# Shaping a minibinder for copper resistance protein C

The target is bacterial copper resistance protein C.

Target sequence: MASSASSLRYALIALAGMLATPAALAHAHLTQQNPAANAQVTASPQALTLNFSEGVEPAFSGATLTGPQKEQIKTGKATRNEQDKTQLIIPLVQSLETGKYTVDWHVVSVDGHKTKGQYSFSVK

Starting binder: DKRKKYLKLLKKYYEENGGEDHEEFIKMMPWDSDDDEEDEKVFERMAKVVEEKIKKKKKKKKQ

Modelled complex:
Amino acid sequence: MASSASSLRYALIALAGMLATPAALAHAHLTQQNPAANAQVTASPQALTLNFSEGVEPAFSGATLTGPQKEQIKTGKATRNEQDKTQLIIPLVQSLETGKYTVDWHVVSVDGHKTKGQYSFSVK
Amino acid sequence: DKRKKYLKLLKKYYEENGGEDHEEFIKMMPWDSDDDEEDEKVFERMAKVVEEKIKKKKKKKKQ
Repeated sequence: MASSASSLRYALIALAGMLATPAALAHAHLTQQNPAANAQVTASPQALTLNFSEGVEPAFSGATLTGPQKEQIKTGKATRNEQDKTQLIIPLVQSLETGKYTVDWHVVSVDGHKTKGQYSFSVK
Repeated sequence: DKRKKYLKLLKKYYEENGGEDHEEFIKMMPWDSDDDEEDEKVFERMAKVVEEKIKKKKKKKKQ
């Protein structure tokens, strides 16, 4: 009885583990940002940097920056840090005023997977 | 694999055409899913579209 019940519990735990395993492990997802998600910064950053779990293709990747009045903020062309191919760099071409900003990003990984996400930060 | 072939075609298109139309081709890419077989069919169709655009642009340059 205990052996049969233990075998069933192993099967249930394994099934639950498969359901809980994130499918995104083989896909680029955001691991770090500067400014960081939910951070309050006191100075306008010169660029947004977004780090991913795998390398990204800068020509096929980008982000939209939305200001506190829901206005789209103009940015420069997204590039990749060639010393760290997981880092996408989005230059800012104007100073950010006080308020909350939303970053909607989309990337194509070097193996061709397209992913997207969103985060926010604030400028004091 | 058709996904990597498509990515290679897009890189070639971007290098030759300076990014014109490449946003459209990126928008056509499916958001990633666990259904690799369905994605393969989509990428095969998309590769044909990009290849036809490349052929049309080469014809215009020779004229």

Every structure and binding outcome here comes from a computed prediction, not a measurement.

## Helix 1 and the target's F60

Step 1 changes L to I at binder positions 7 and 10. Against the target, the variant is predicted to perform far better than the start. The starting binder has no reliable placement, whereas both isoleucines now rest against the target's F60. Isoleucine is as hydrophobic as leucine but branches closer to the backbone, a shape that may fit this aromatic ring better. The pair becomes the template, the best design so far, on which further mutations are made.

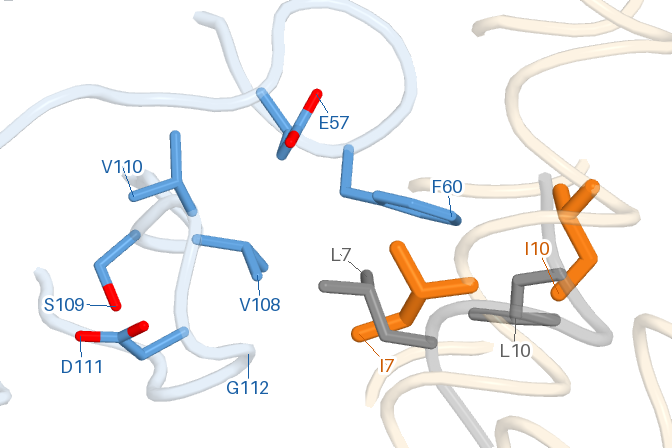
L to I at positions 7 and 10 near target E57, F60 and V108 to G112, with old side chains gray, new ones orange and target residues blue. Each close-up shows one of several predicted models, with close polar atoms joined by dashes; the text counts only contacts that most of the models share.

## The loops and helical faces

Step 2 sets G to S at position 18 and D to L at position 35 against the template, and the predicted advantage goes to the template by far. Binder G18 had a backbone hydrogen bond to target K77, and binder D35 only grazed target K114. The variant has no dependable pose, perhaps because the loop needs glycine's flexibility.

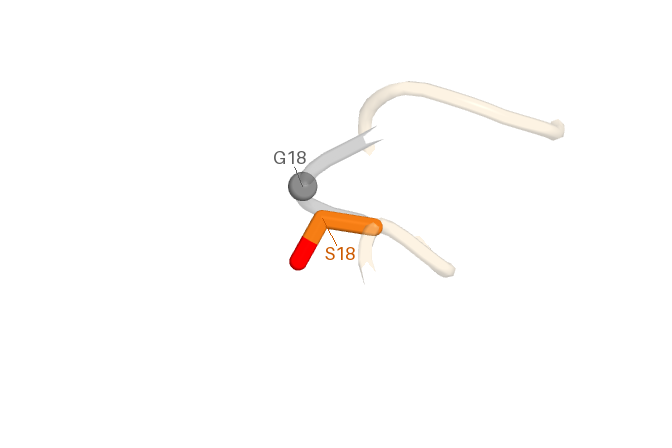
G to S at position 18, with no target residue close enough to draw.

Step 3, K to L at position 4 with F to H at position 25, is worth a look because it severely impairs predicted binding. Binder K4 only brushed target D111, but binder F25 leaned on target F60. A more polar ring in that hydrophobic contact could explain why the variant no longer docks convincingly, though either mutation may contribute.

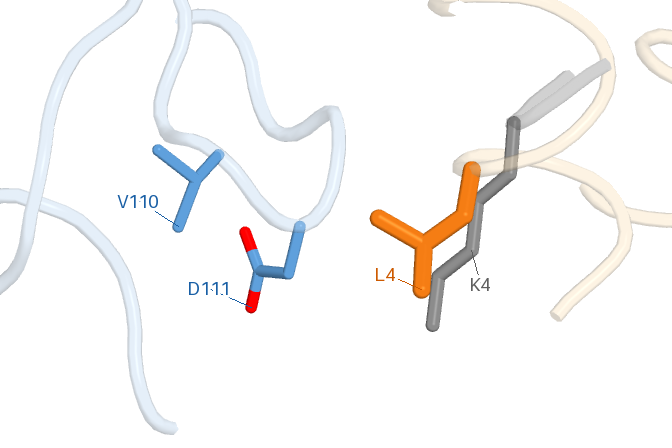
K to L at position 4, beside target V110 and D111.

Step 4 changes E to K at position 51. Compared with the template, this binder shows essentially no change in predicted affinity. Neither side chain keeps contact with the target from this spot on helix 3, which probably explains why a charge reversal is tolerated. The template keeps E51.

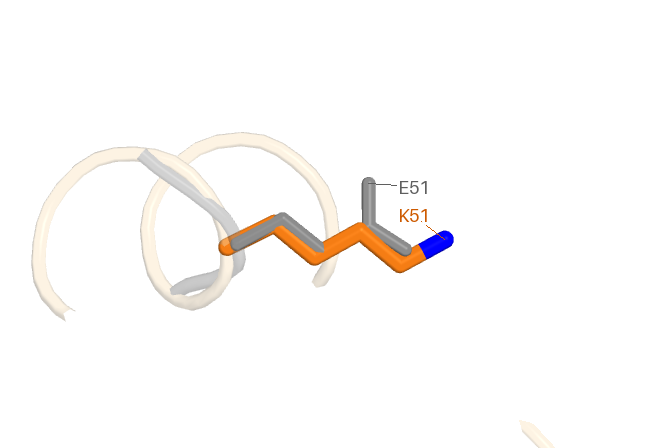
E to K at position 51, with no target residue in drawing range.

Step 5 combines H to M at position 22 with M to Y at position 46. The variant is predicted to perform far worse than the template. Binder H22 lay against target A59 and hydrogen-bonded to the backbone of target P58 and S61. Methionine cannot replace those bonds and meets target F60 instead, while tyrosine at binder position 46 loses the F60 contact that methionine made there. The whole binder shifts, moving its I7 from target F60 to G112.

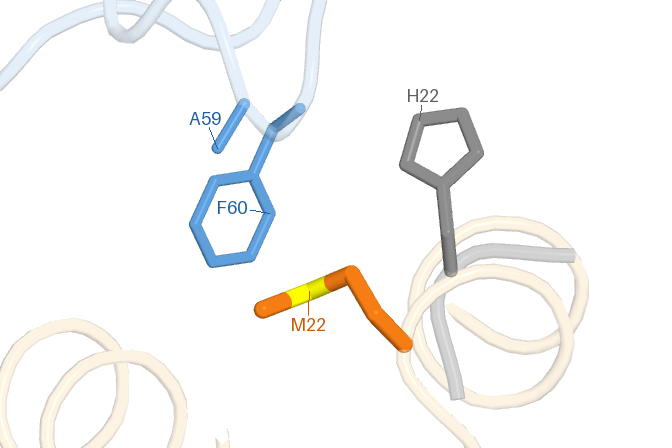
H to M at position 22 near target A59 and F60, with the old binder laid onto the new pose.

Step 6 pits R to S at position 3 and Y to V at position 14 against the template, which holds a large predicted advantage. Binder R3 hydrogen-bonded to target H113 and the G112 backbone, while binder Y14 covered target P58 and A59. The shorter replacements probably cannot reach these partners, and no clear pose emerges.

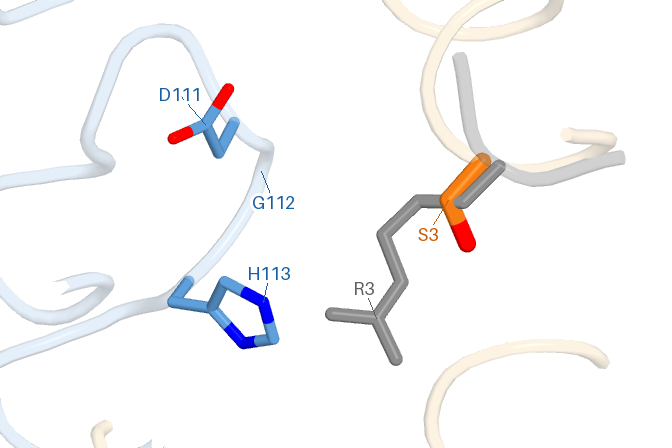
R to S at position 3 near target D111, G112 and H113, with the variant laid onto the template's pose.

Step 7, G to M at position 18, deserves attention because it sharply weakens predicted binding. The template's backbone bond to target K77 gives way to an uncertain placement. This time the mutation stands alone, and it agrees with the serine variant: the loop may need a backbone conformation that glycine adopts most easily.

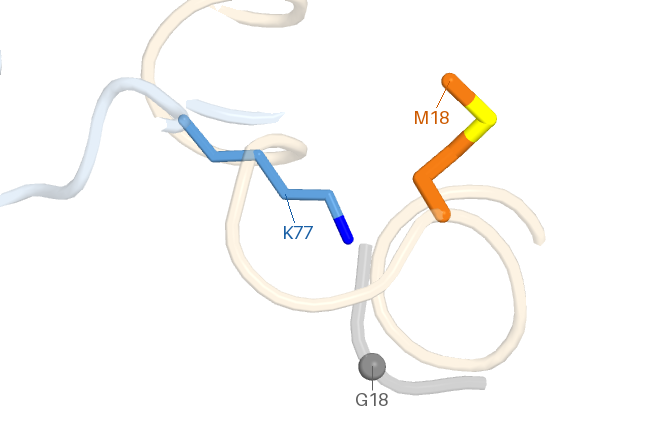
G to M at position 18 near target K77, with the variant laid onto the template's pose.

Step 8 changes R to V at position 3 and W to L at position 31. Relative to the template, this binder shows a large loss of predicted affinity and cannot be placed reliably. Binder W31 spread across target H106, V107, V108 and K114. Leucine offers those strands less surface, and valine cannot make arginine's side-chain hydrogen bonds, so both are plausible causes.

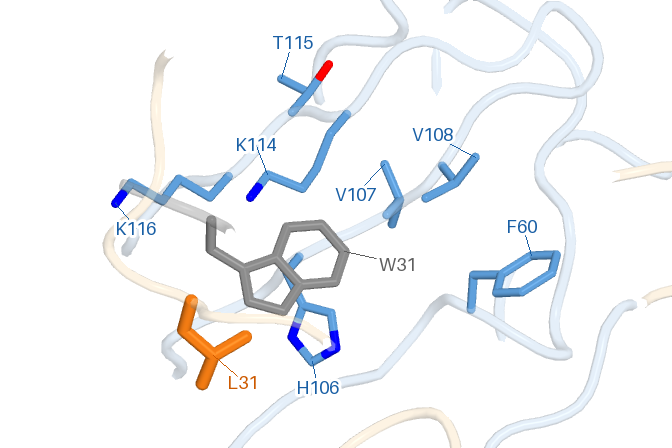
W to L at position 31, with target F60, H106 to V108 and K114 to K116.

## Around the target's E57, F60 and K114

Step 9 changes K to R at positions 11 and 41. Against the target, the variant is predicted to perform better than the template. Binder K11 formed a salt bridge with target E57 but sat near the positive charge of target R80. Arginine keeps the bridge without that close approach, which may ease repulsion. Binder I7 also gains contact with target E57, and binder F43 with target G112. Position 41 has no lasting contact either way, so position 11 is the likelier contributor, though it is not tested alone here. Both arginines join the template.

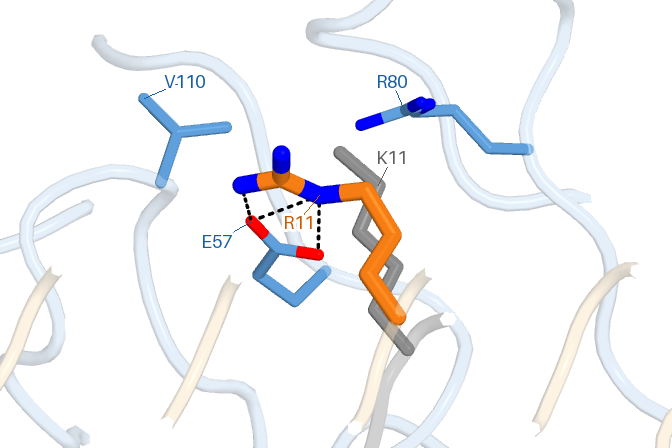
K to R at position 11, with target E57, R80 and V110.

Step 10 weighs D to Q at position 39 against the template, and predicted binding favors the template. Glutamine still touches target K114 and adds a hydrogen bond to the target's G112 backbone, while binder M29 gains contacts with target F60 and V108. These additions apparently do not repay the loss of aspartate's salt bridge to K114.

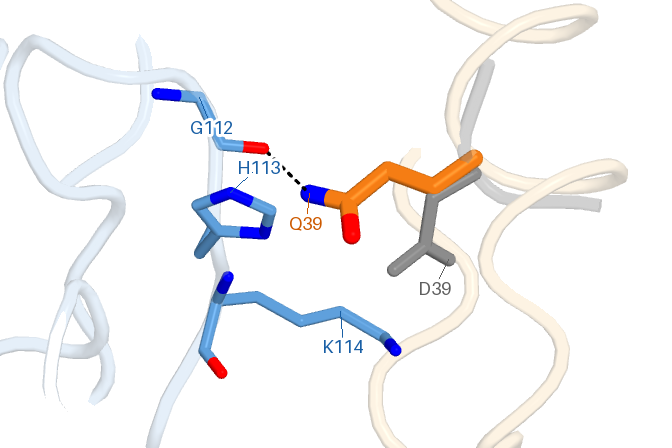
D to Q at position 39, beside target G112, H113 and K114.

Step 11, I to Y at position 10 with F to Y at position 43, is instructive because it greatly impairs modelled binding. Both original residues pressed on target F60, and the variant has no trustworthy pose. The cluster around that ring may lack room for extra bulk or partners for hydroxyl groups.

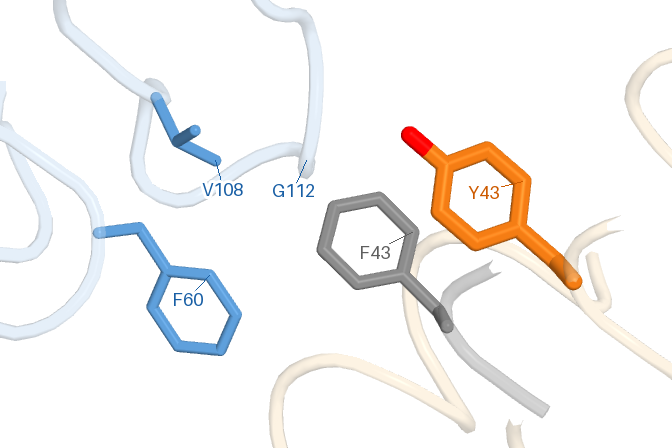
F to Y at position 43, with target F60, V108 and G112.

Step 12 changes I to L at position 7 and R to K at position 11. Compared with the template, this binder shows a large drop in predicted affinity. Leucine still meets target F60 but trades target E57 for G112. Lysine sits near target R80, this time without a bridge to E57, and binder G19 loses its bond to target K77. The result suggests that engaging E57 matters, without separating the two mutations.

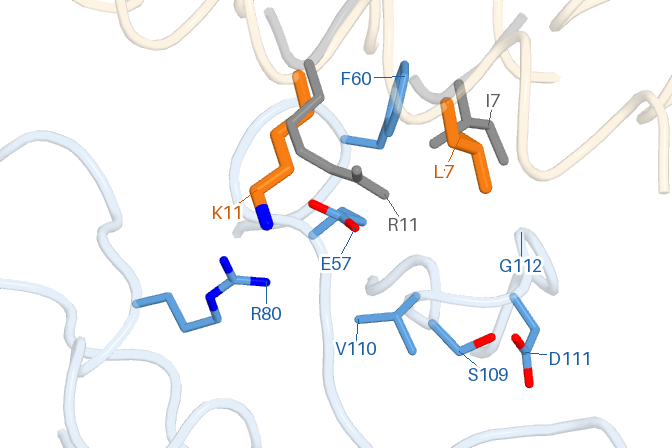
I to L at position 7 and R to K at position 11, with target E57, F60, R80 and S109 to G112.

## The rim, from target G112 to K77

Step 13 changes R to K at position 3. The variant is predicted to perform worse than the template. Lysine still touches target G112 but loses the hydrogen bonds to it and to target H113, and binder F43 loses its G112 contact. Positive charge alone seems insufficient where arginine's branched tip can bond to both residues.

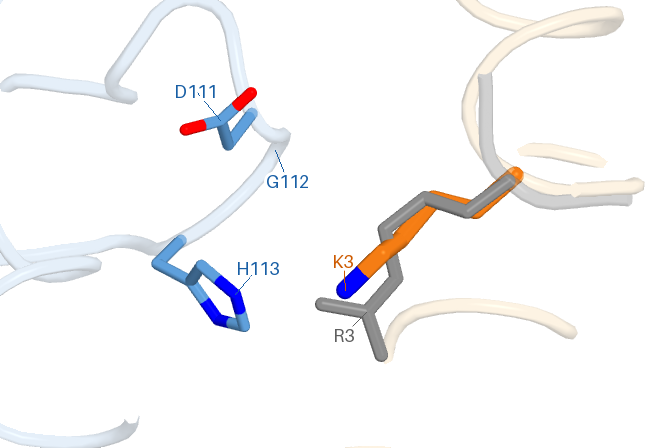
R to K at position 3, beside target D111, G112 and H113.

Step 14 matches G to D at position 19 against the template, and the template is far ahead in predicted binding. An acid beside target K77 sounds attractive, but aspartate merely rests against it, and binder positions 18 and 19 both lose their backbone bonds to that lysine. Binder Y14 also slips off target P58. Loop shape appears to count for more than charge here.

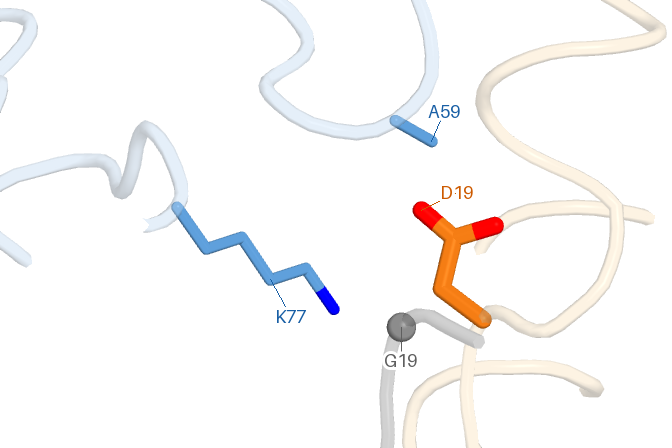
G to D at position 19, with target A59 and K77.

Step 15, D to I at position 39, merits a look because it drastically reduces predicted binding. Isoleucine cannot form the salt bridge to target K114, and the binder's placement becomes uncertain. The milder loss with glutamine suggests that a polar side chain can partly stand in for the acid.

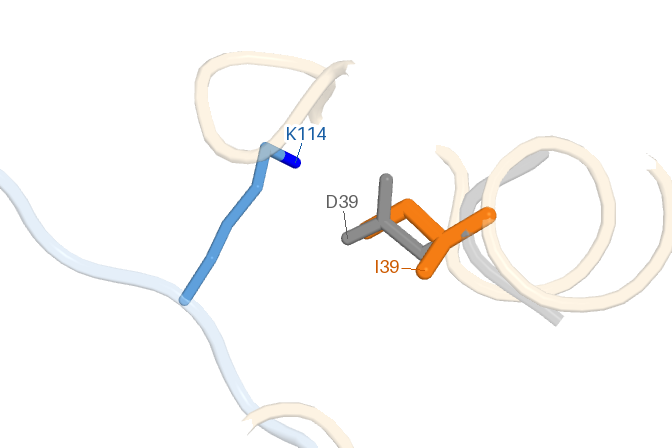
D to I at position 39 near target K114, with the variant laid onto the template's pose.

Step 16 changes Y to F at position 14. Next to the template, this binder shows a loss of predicted affinity. The ring still covers target P58 and A59, and binder K4 even gains contact with target D111. The hydroxyl seems useful, but the contacts do not reveal why.

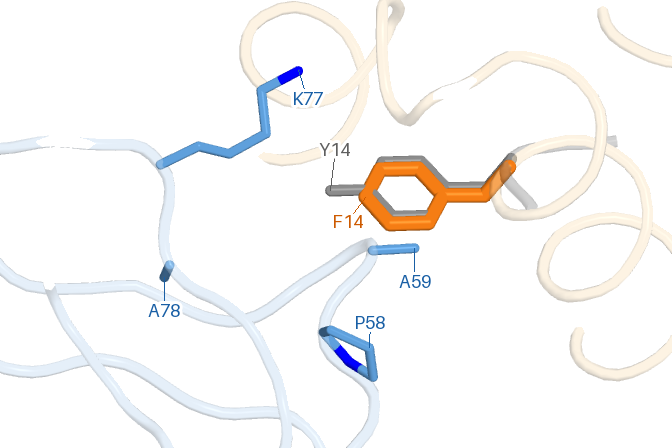
Y to F at position 14, with target P58, A59, K77 and A78.

## Helix 2 and its flanking loops

Step 17 changes D to L at position 21. Against the target, the variant is predicted to perform better than the template. Neither residue makes a persistent target contact, so the contacts leave the gain unexplained, though an indirect effect on the loop is possible. L21 joins the template.

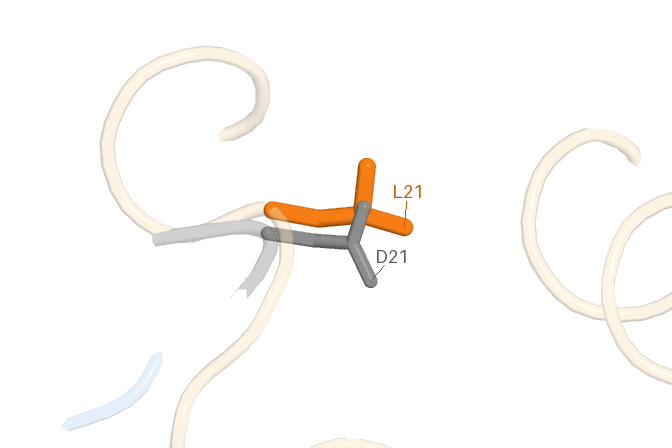
D to L at position 21, with no target residue near enough to show.

Step 18 tests H to N at position 22 and P to G at position 30 against the template, which keeps a large predicted advantage. Asparagine hydrogen-bonds to the backbone of target P58, A59 and S61 but lacks histidine's packing against A59. Glycine makes a backbone bond to target K114, which proline only skimmed. Lost ring packing or a looser loop may outweigh the added bonds.

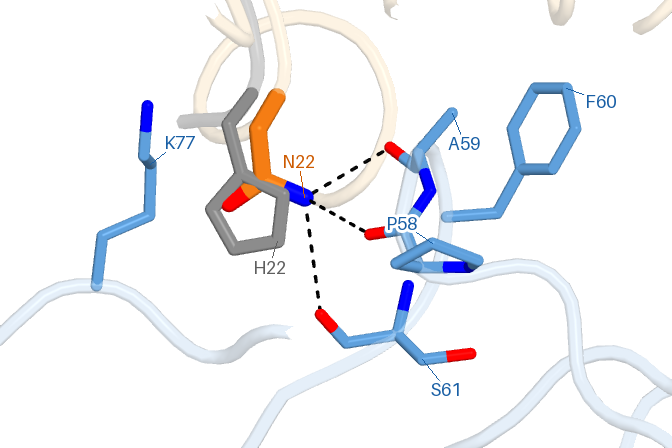
H to N at position 22, with target P58 to S61 and K77.

## The whole interface

The best design overall comes from step 17 and is predicted to bind far better than the start, with a confidently modelled interface. It carries L to I at positions 7 and 10, K to R at positions 11 and 41, and D to L at position 21.

Final binder: DKRKKYIKLIRKYYEENGGELHEEFIKMMPWDSDDDEEDERVFERMAKVVEEKIKKKKKKKKQ

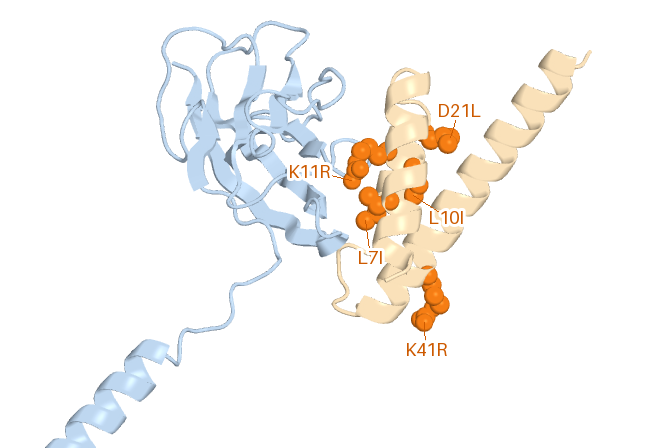
The final complex, with the target pale blue, the binder pale orange and side chains that differ from the start as orange spheres.

The predictions favor a close-fitting hydrophobic cluster around target F60, built from binder I7, I10, F25, I26, F43 and M46. Beside it, the broad ring of binder W31 lies across the target's strands, and binder Y14 and H22 meet the target's P58 to S61 loop. Many of these positions change only in pairs, and I26 is never varied, so their individual needs remain inferences.

Around that center, the predictions favor specific polar partners: binder R3 for target G112 and H113, binder R11 for target E57, and an acid at binder position 39 for target K114. Glycines at binder positions 18 and 19 offer their backbone to target K77, and leucine is preferred to aspartate at nearby position 21.

The predictions argue against adding side chains to those glycines, putting bulkier or more polar groups around target F60, and removing the binder's charge at position 39. Even conservative swaps, such as lysine for binder R3 or phenylalanine for binder Y14, are expected to weaken binding.